Designing a minibinder against an Lrp/AsnC family transcriptional regulator

The target was an Lrp/AsnC family transcriptional regulator from Alphaproteobacteria.

Target sequence: MRAVFVQLQCQPGKTYEVADALFEREIVSELYSTSGEYDLLMKIYIDTEDDIGKFINEHVANVPGIVRSLTTLTFRAF

Starting binder sequence: SELAEKIKDRLQEFLKKNPSLREFLVLAEDKNGNELFLFVKVEDEGDDGDFDFEVEVSDKNGNVILEFKVKDGEVFLIDQ

Predicted starting complex, target first:
């Protein structure tokens, strides 16, 4: 399992609805309200053998009210 | 650039395991512990898992310190 962070931009007025839907899918480890271009910051754990993009498409992107997402990863030092 | 080549090699390995990602941010550190923020935009994927992508590297203050494209396995620097 590896930690992945996802920033979510939500339709106006839909942020809490999106947050509730994400929690009901039981994938959220941490979820925060944010300001700026994105409305939510979400921490999830994904199996290291899994395609992160596919996981997000299957479990996150289909939640009604999400306009766009940005996936954030951590790498060891370069 | 040595940094760009290291980033290219690491991202090519990562994208082979995550071929559906198209736009993402990477939080990383250089050898001195300086925080780096890599914004990656995947443009095309090759038949054998070599990906074409663009990387913008920023420091913790938001200054872009390096910007490059990877095409056909080669690094091409972008003017600032």
């Amino acid at each position: 399992m590896r930690a992945v962070f996802v920033q979510l931009q939500c339709q106006p007025g839909k942020t809490y609805e999106v947050a509730d839907a994400l929690f009901e899918r039981e994938i959220v480890s941490e979820l925060y309200s944010t300001s700026g271009e994105y409305d939510l910051l979400m921490k999830i754990y994904i199996d290291t053998e899994d395609d992160i993009g596919k996981f997000i498409n299957e479990h996150v992107a289909n939640v009604p009210g999400i306009v766009r997402s940005l996936t954030t990863l951590t790498f060891r030092a370069f | 650039s040595e940094l760009a080549e290291k980033i290219k090699d690491r991202l090519q390995e990562f994208l082979k395991k995550n071929p559906s990602l198209r736009e993402f941010l990477v939080l990383a550190e250089d050898k001195n512990g300086n925080e780096l923020f890599l914004f990656v935009k995947v443009e095309d994927e090759g038949d054998d898992g070599d990906f074409d992508f663009e990387v913008e590297v920023s420091d913790k203050n938001g200054n872009v310190i390096l910007e490059f494209k990877v095409k056909d396995g080669e690094v091409f620097l972008i003017d600032q």

All structures and binding effects described here were computed, not measured.

Round 1 made the substitutions Ile7→Asn/Phe14→Arg/Val26→Glu in the binder's helix and first strand. The starting binder had no reliable placement on the target, so the old residues had no assignable contacts. These substitutions weakened predicted binding, and the start remained the working design. The variant was also poorly placed, though trading hydrophobic side chains for polar ones may have cost packing.

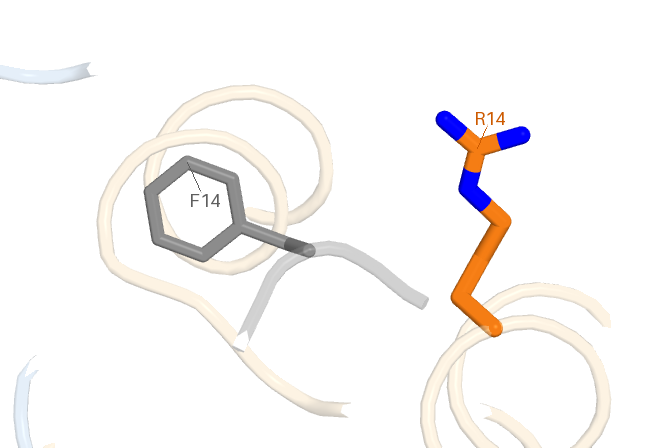
Phe14→Arg, with the old binder overlaid on the new pose and no target residue near enough to draw; close-ups show old side chains in gray, new ones in orange and target residues in blue. Dashes in these pictures mark polar contacts in a single prediction; the text counts only contacts that most of the models share.

Round 2 tried Arg10→Asn/Leu27→Met/Ala28→Glu in the same helix and strand, again without known contacts. Following these substitutions, predicted binding was reduced, and they were dropped. The model remained too uncertain to say why.

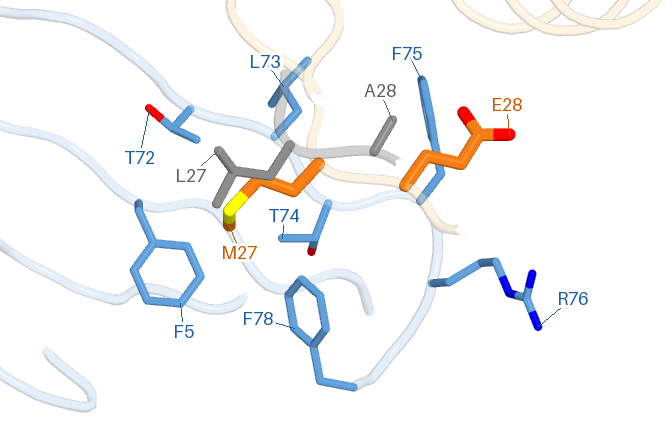
Leu27→Met/Ala28→Glu, with target residues including Leu73, Thr74, Phe75 and Phe78.

Round 3 introduced Leu21→Val/Leu25→Ile, in the loop after the binder's helix and in the first strand. Neither leucine had an established partner. Compared with the working design, the variant showed a loss of predicted affinity and was set aside. Both new side chains branch close to the backbone, but no trustworthy complex showed whether that mattered.

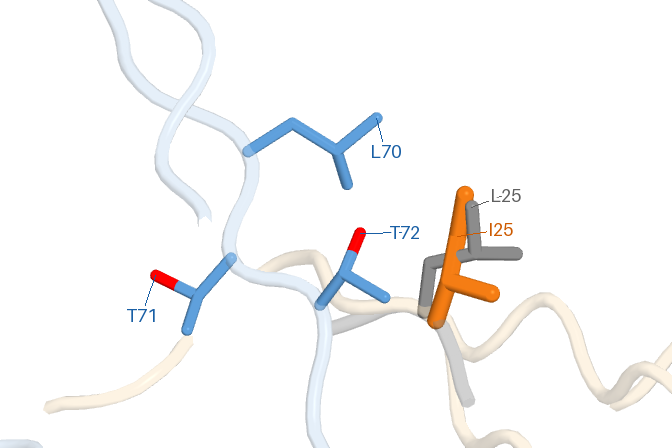
Leu25→Ile, with target residues Leu70, Thr71 and Thr72.

Round 4 made the single substitution Leu27→Phe, at a first-strand position whose contacts were unknown. The complex was predicted to form about as readily as before, and the leucine stayed. The aromatic ring did not give the binder a defined place on the target.

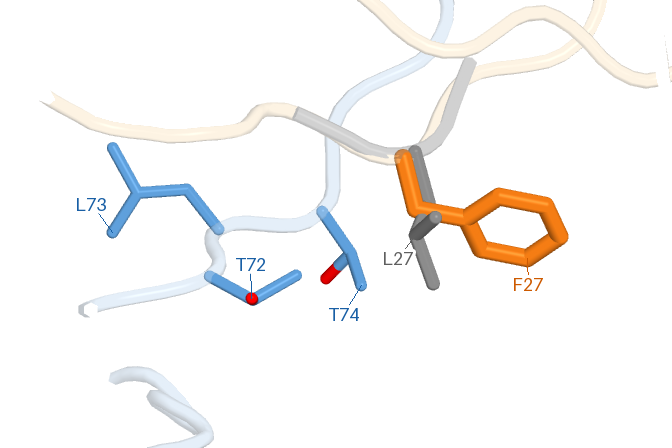
Leu27→Phe, with target residues Thr72, Leu73 and Thr74.

Round 5 combined Leu21→Tyr/Phe24→Ser/Glu29→Ile, in the loop and first strand of the still unplaced binder. Together they pushed predicted binding downward and were discarded. Serine removed a large hydrophobic surface, but with docking still uncertain, no single substitution could be blamed.

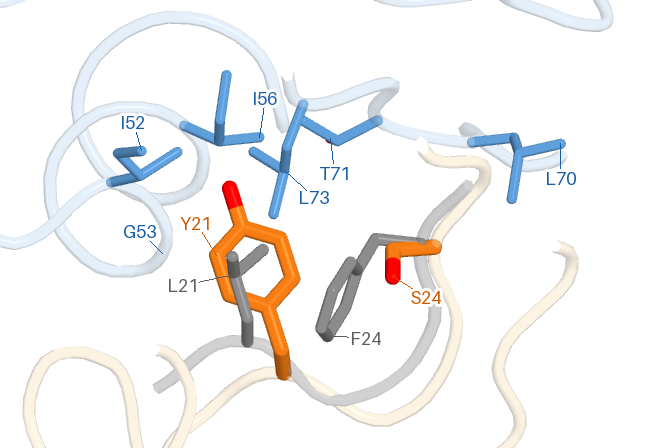
Leu21→Tyr/Phe24→Ser, with target residues including Ile52, Gly53, Thr71 and Leu73.

Round 6 tested Phe14→His/Ser20→Ile, in the binder's helix and the following loop, where no contacts could be assigned. The pair weakened computed binding, so the working design stood. No dependable pose emerged to explain the result.

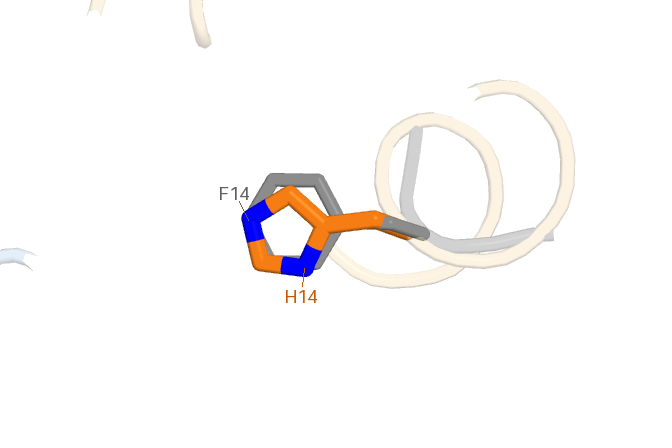
Phe14→His, with the old binder overlaid on the new pose and no target residue near enough to draw.

Round 7 made Asn18→Ser alone, just past the binder's helix, where the asparagine had no known partner. Following this substitution, predicted binding was greatly enhanced, and the variant became the working design. The binder now had a well-defined pose. Ser18 lay against the target's Asp51 and hydrogen-bonded to the backbone of Ile52. The binder's first strand paired with the target's backbone from Thr71 onward, and its helix covered the target's Phe75 and Phe78. A short hydroxyl side chain probably let the loop approach the start of the target's helix more closely than asparagine could.

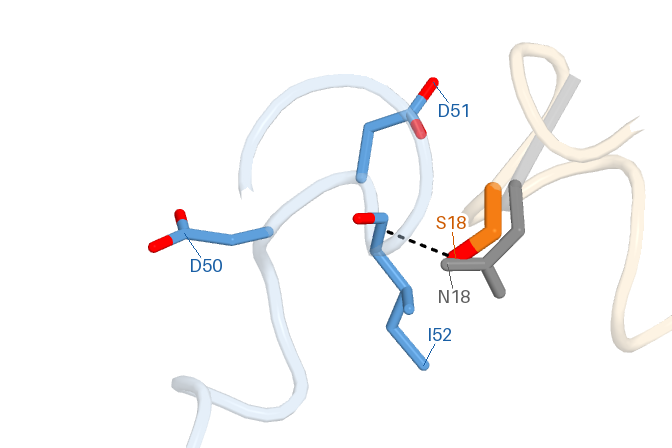
Asn18→Ser, with target residues Asp50, Asp51 and Ile52.

Round 8 tried Arg10→Lys/Phe14→Ile in the binder's helix. Arg10 had rested on the target's Phe75 and Phe78 and hydrogen-bonded to the backbone of Arg76 and Ala77, while Phe14 had touched the target's Ile52, Leu73 and Phe75. Relative to the working design, the variant showed a large loss of predicted affinity and was rejected. Lys10 kept the aromatic contacts without the hydrogen bonds, and Ile14 reached only Phe75. The binder's Leu3 and Leu11 also lost the target's Phe78 and Phe75, respectively, although Leu27 gained Thr74. Either substitution could have loosened the helix, and lysine's single amino group may have been a poor stand-in for arginine's broad array of hydrogen-bond donors.

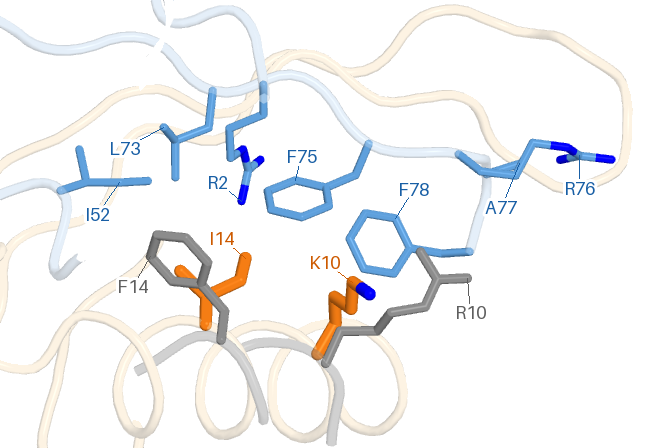
Arg10→Lys/Phe14→Ile, with target residues including Ile52, Leu73, Phe75, Arg76, Ala77 and Phe78.

Round 9 introduced Val26→Ile/Ala28→Gln/Leu36→Ile in the binder's first two strands. Val26 had contacted the target's Phe75, Ala28 had met both Phe75 and Phe78, and Leu36 had only grazed Phe78. The complex was predicted to form far less readily, and the substitutions were abandoned. The binder no longer docked reliably. Larger side chains at 26 and 28 may have crowded the space that the target's rings occupied.

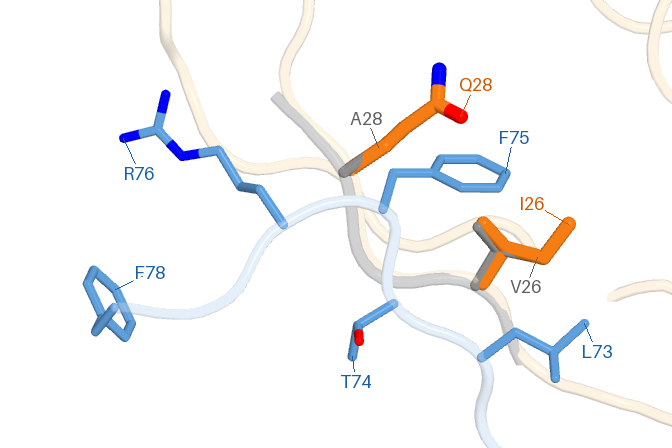
Val26→Ile/Ala28→Gln, with target residues including Leu73, Phe75 and Phe78.

Round 10 made Leu25→Val/Glu35→Pro. Leu25, in the first strand, had touched the target's Thr72 and formed backbone hydrogen bonds with Thr71 and Leu73. Glu35, in the second strand, had no lasting target contact. The pair pushed predicted binding upward, and both entered the working design. Val25 preserved those interactions and added the target's Leu70, while Pro35 stayed away from the interface. Compact, strand-favoring valine may have suited the pairing, although an indirect effect of the proline could not be excluded.

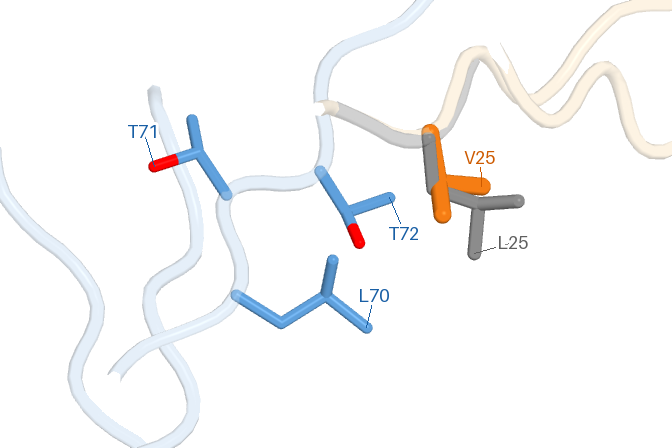
Leu25→Val, with target residues Leu70, Thr71 and Thr72.

Round 11 returned to Leu27→Phe alone. The binder's Leu27 had engaged the target through backbone hydrogen bonds with Leu73 and Phe75. The substitution left predicted binding essentially as it was and was not kept. Phe27 retained those bonds and added a contact with the target's Thr74. This position apparently contributed mainly through its backbone, which either residue could supply.

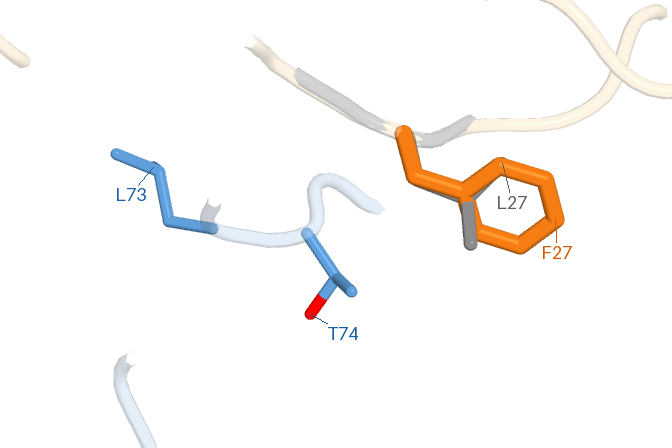
Leu27→Phe, with target residues Leu73 and Thr74.

Round 12 tested Arg10→Glu/Phe14→Leu/Phe39→Leu. Arg10 had bonded to the target's Arg76 and Ala77 backbone and touched Phe75 and Phe78. Phe14 had spanned the target's Ile52, Leu73 and Phe75, and Phe39, in the second strand, had no persistent partner. Following these substitutions, predicted binding was sharply reduced, and none was retained. Glu10 still touched both rings but made no hydrogen bonds to that backbone, Leu14 lost Ile52, and Leu39 remained out of contact. The binder's Ala28 lost the target's Phe75, while Leu27 gained Thr74. Glutamate cannot normally donate hydrogen bonds to backbone carbonyls, which made position 10 a plausible cause, though it was not isolated.

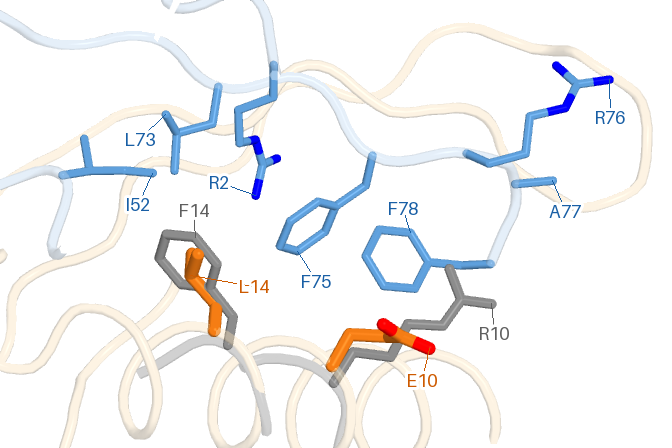
Arg10→Glu/Phe14→Leu, with target residues including Ile52, Leu73, Phe75, Arg76, Ala77 and Phe78.

Round 13 combined Phe14→Gly/Ser18→Thr/Glu29→Asn. Phe14 had covered the target's Ile52, Leu73 and Phe75, and Ser18 had met Asp51 and bonded to the Ile52 backbone. Glu29 had touched the target's Ala77 and paired with the Phe78 backbone. Against the working design, the variant showed a steep loss of predicted affinity and was dropped. Its placement became uncertain. Glycine removed a hydrophobic side chain and tends to destabilize helices, while threonine's extra methyl group may have crowded the loop.

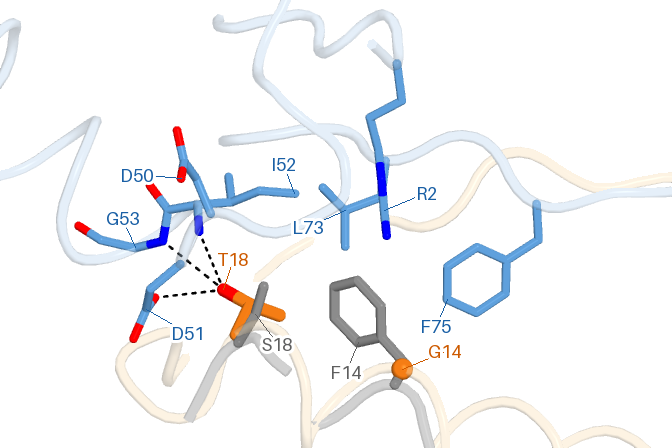
Phe14→Gly/Ser18→Thr, with target residues including Asp51, Ile52, Leu73 and Phe75.

Round 14 tried Val26→Trp/Leu38→Ile in the binder's first two strands. Val26 had sat against the target's Leu73 and Phe75, and Leu38 against Phe78. The complex was expected to form much less readily, so the working design was unchanged. No credible pose survived. Tryptophan was probably too bulky for the space valine had filled, though the altered branching at 38 may have contributed.

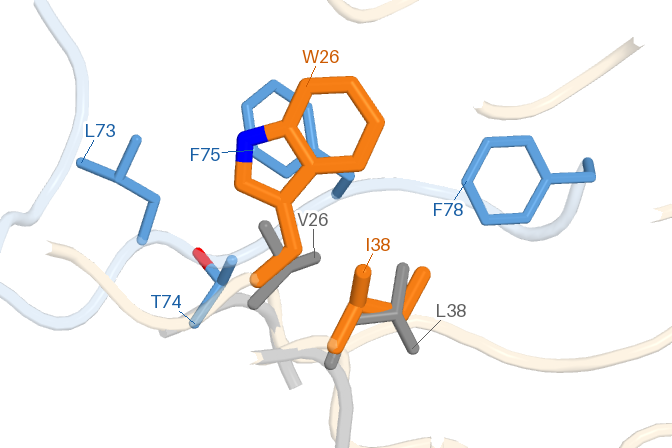
Val26→Trp/Leu38→Ile, with target residues Leu73, Thr74, Phe75 and Phe78.

Round 15 made Arg10→Lys/Val25→Ile. Arg10 had contacted the target's Phe75 and Phe78 and the backbone of Arg76 and Ala77. Val25 had touched the target's Leu70 and Thr72 while pairing with Thr71 and Leu73. The substitutions pushed predicted binding far downward and were not adopted. Ile25 reproduced valine's contacts, but Lys10 again lacked the hydrogen bonds, and the binder's Ala28 lost the target's Phe75. Since lysine had preserved the charge, the pattern suggested that arginine's bonding geometry mattered, although isoleucine had also appeared in the weaker variant of round 3.

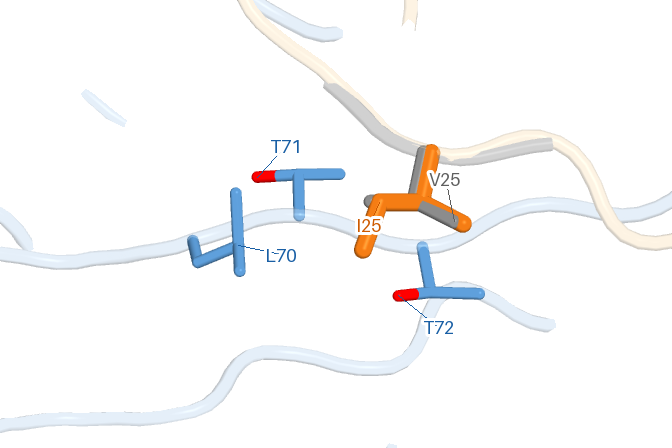
Val25→Ile, with target residues Leu70, Thr71 and Thr72.

Round 16 introduced Pro19→Asn/Val26→Thr. Pro19, in the binder's loop, had leaned on the target's Asp51, and Val26 on Leu73 and Phe75. The pair greatly weakened predicted binding and was discarded. The model could no longer place the binder with confidence. Threonine resembles valine in shape but would have brought a hydroxyl into a nonpolar patch, and losing proline may have slackened the loop beside Ser18.

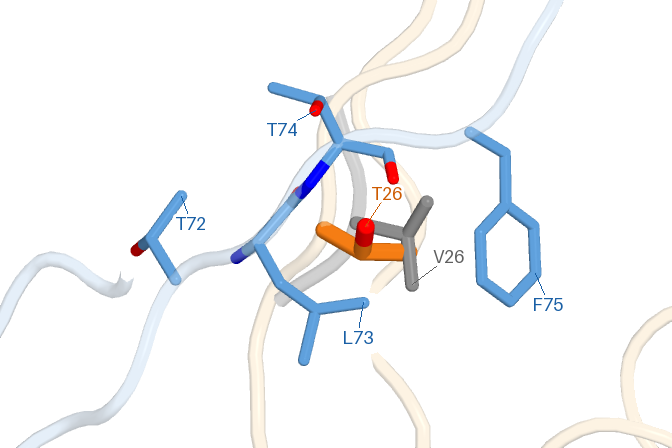
Val26→Thr, with the variant overlaid on the earlier design's pose beside target residues Thr72, Leu73, Thr74 and Phe75.

Round 17 tested Phe14→Leu/Leu27→Phe/Glu67→Ser. Phe14 had touched the target's Ile52, Leu73 and Phe75, Leu27 had paired with the backbone of Leu73 and Phe75, and Glu67, in the fourth strand, had no stable contact. Following these substitutions, predicted binding was enhanced, and all were carried forward. Leu14 kept Leu73 and Phe75 but gave up Ile52. Phe27 kept the pairing and added the target's Thr74, and Ser67 stayed off the interface. These contacts did not explain the gain, especially as Leu27→Phe alone had made little difference. Leucine was evidently acceptable at 14 here, which pointed to its companion substitutions as the likelier problem in round 12.

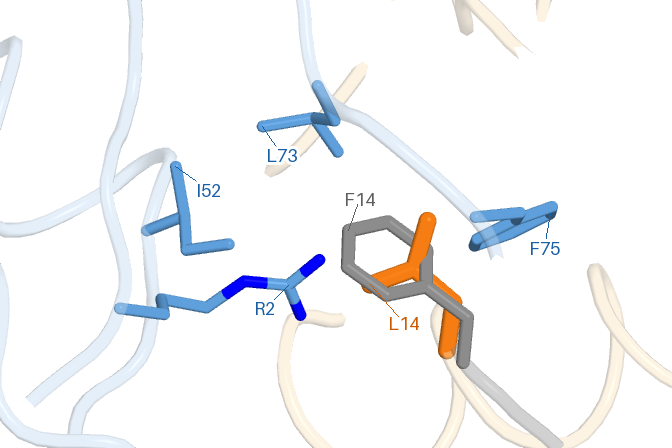
Phe14→Leu, with target residues Arg2, Ile52, Leu73 and Phe75.

The design from round 17 was the best overall, with a confidently modelled interface and far stronger predicted binding than the start. It carried Phe14→Leu/Asn18→Ser/Leu25→Val/Leu27→Phe/Glu35→Pro/Glu67→Ser.

Final binder sequence: SELAEKIKDRLQELLKKSPSLREFVVFAEDKNGNPLFLFVKVEDEGDDGDFDFEVEVSDKNGNVILSFKVKDGEVFLIDQ

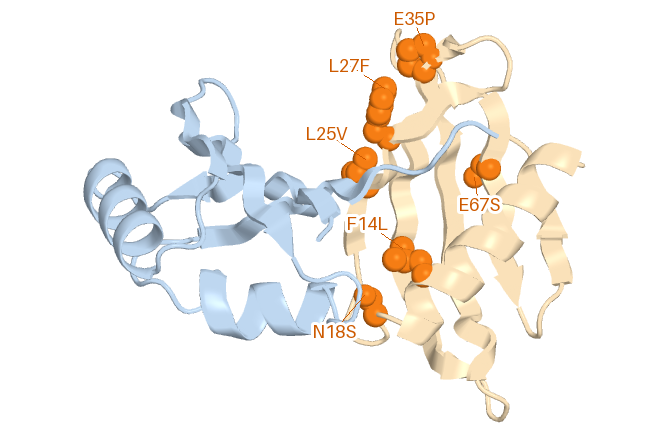
The whole final complex, with the target in pale blue, the binder in pale orange and side chains that differ from the start as orange spheres.

The predictions favored a binder that paired a strand with the target's C-terminal stretch and enclosed its hydrophobic side chains. Binder positions 25, 27, 29 and 31 supplied the backbone hydrogen bonds, with valine preferred at 25 and either leucine or phenylalanine accepted at 27. The target's Leu73, Phe75 and Phe78 were covered by the binder's Leu3, Ile7, Leu11, Phe24, Leu38 and a large hydrophobic residue at 14, either leucine or phenylalanine. Small, nonpolar Val26 and Ala28 appeared to leave room for the target's rings.

The models also favored two polar anchors. The binder's Ser18, the only substitution shown alone to improve predicted binding, bonded to the target's Ile52 backbone. Nearby, the binder's Ser20 bonded to the target's Asp51, Leu21 touched Ile52 and Gly53, and Lys17 formed a salt bridge with Glu49. The other anchor was the binder's Arg10, which held the backbone of the target's Arg76 and Ala77 despite the like charge close by.

The predictions argued against replacing the binder's Arg10, even with lysine, against larger or polar side chains at 26 and 28, and against polar residues or glycine at 14. Each of these warnings rested on substitutions made in combination, so each remained an inference.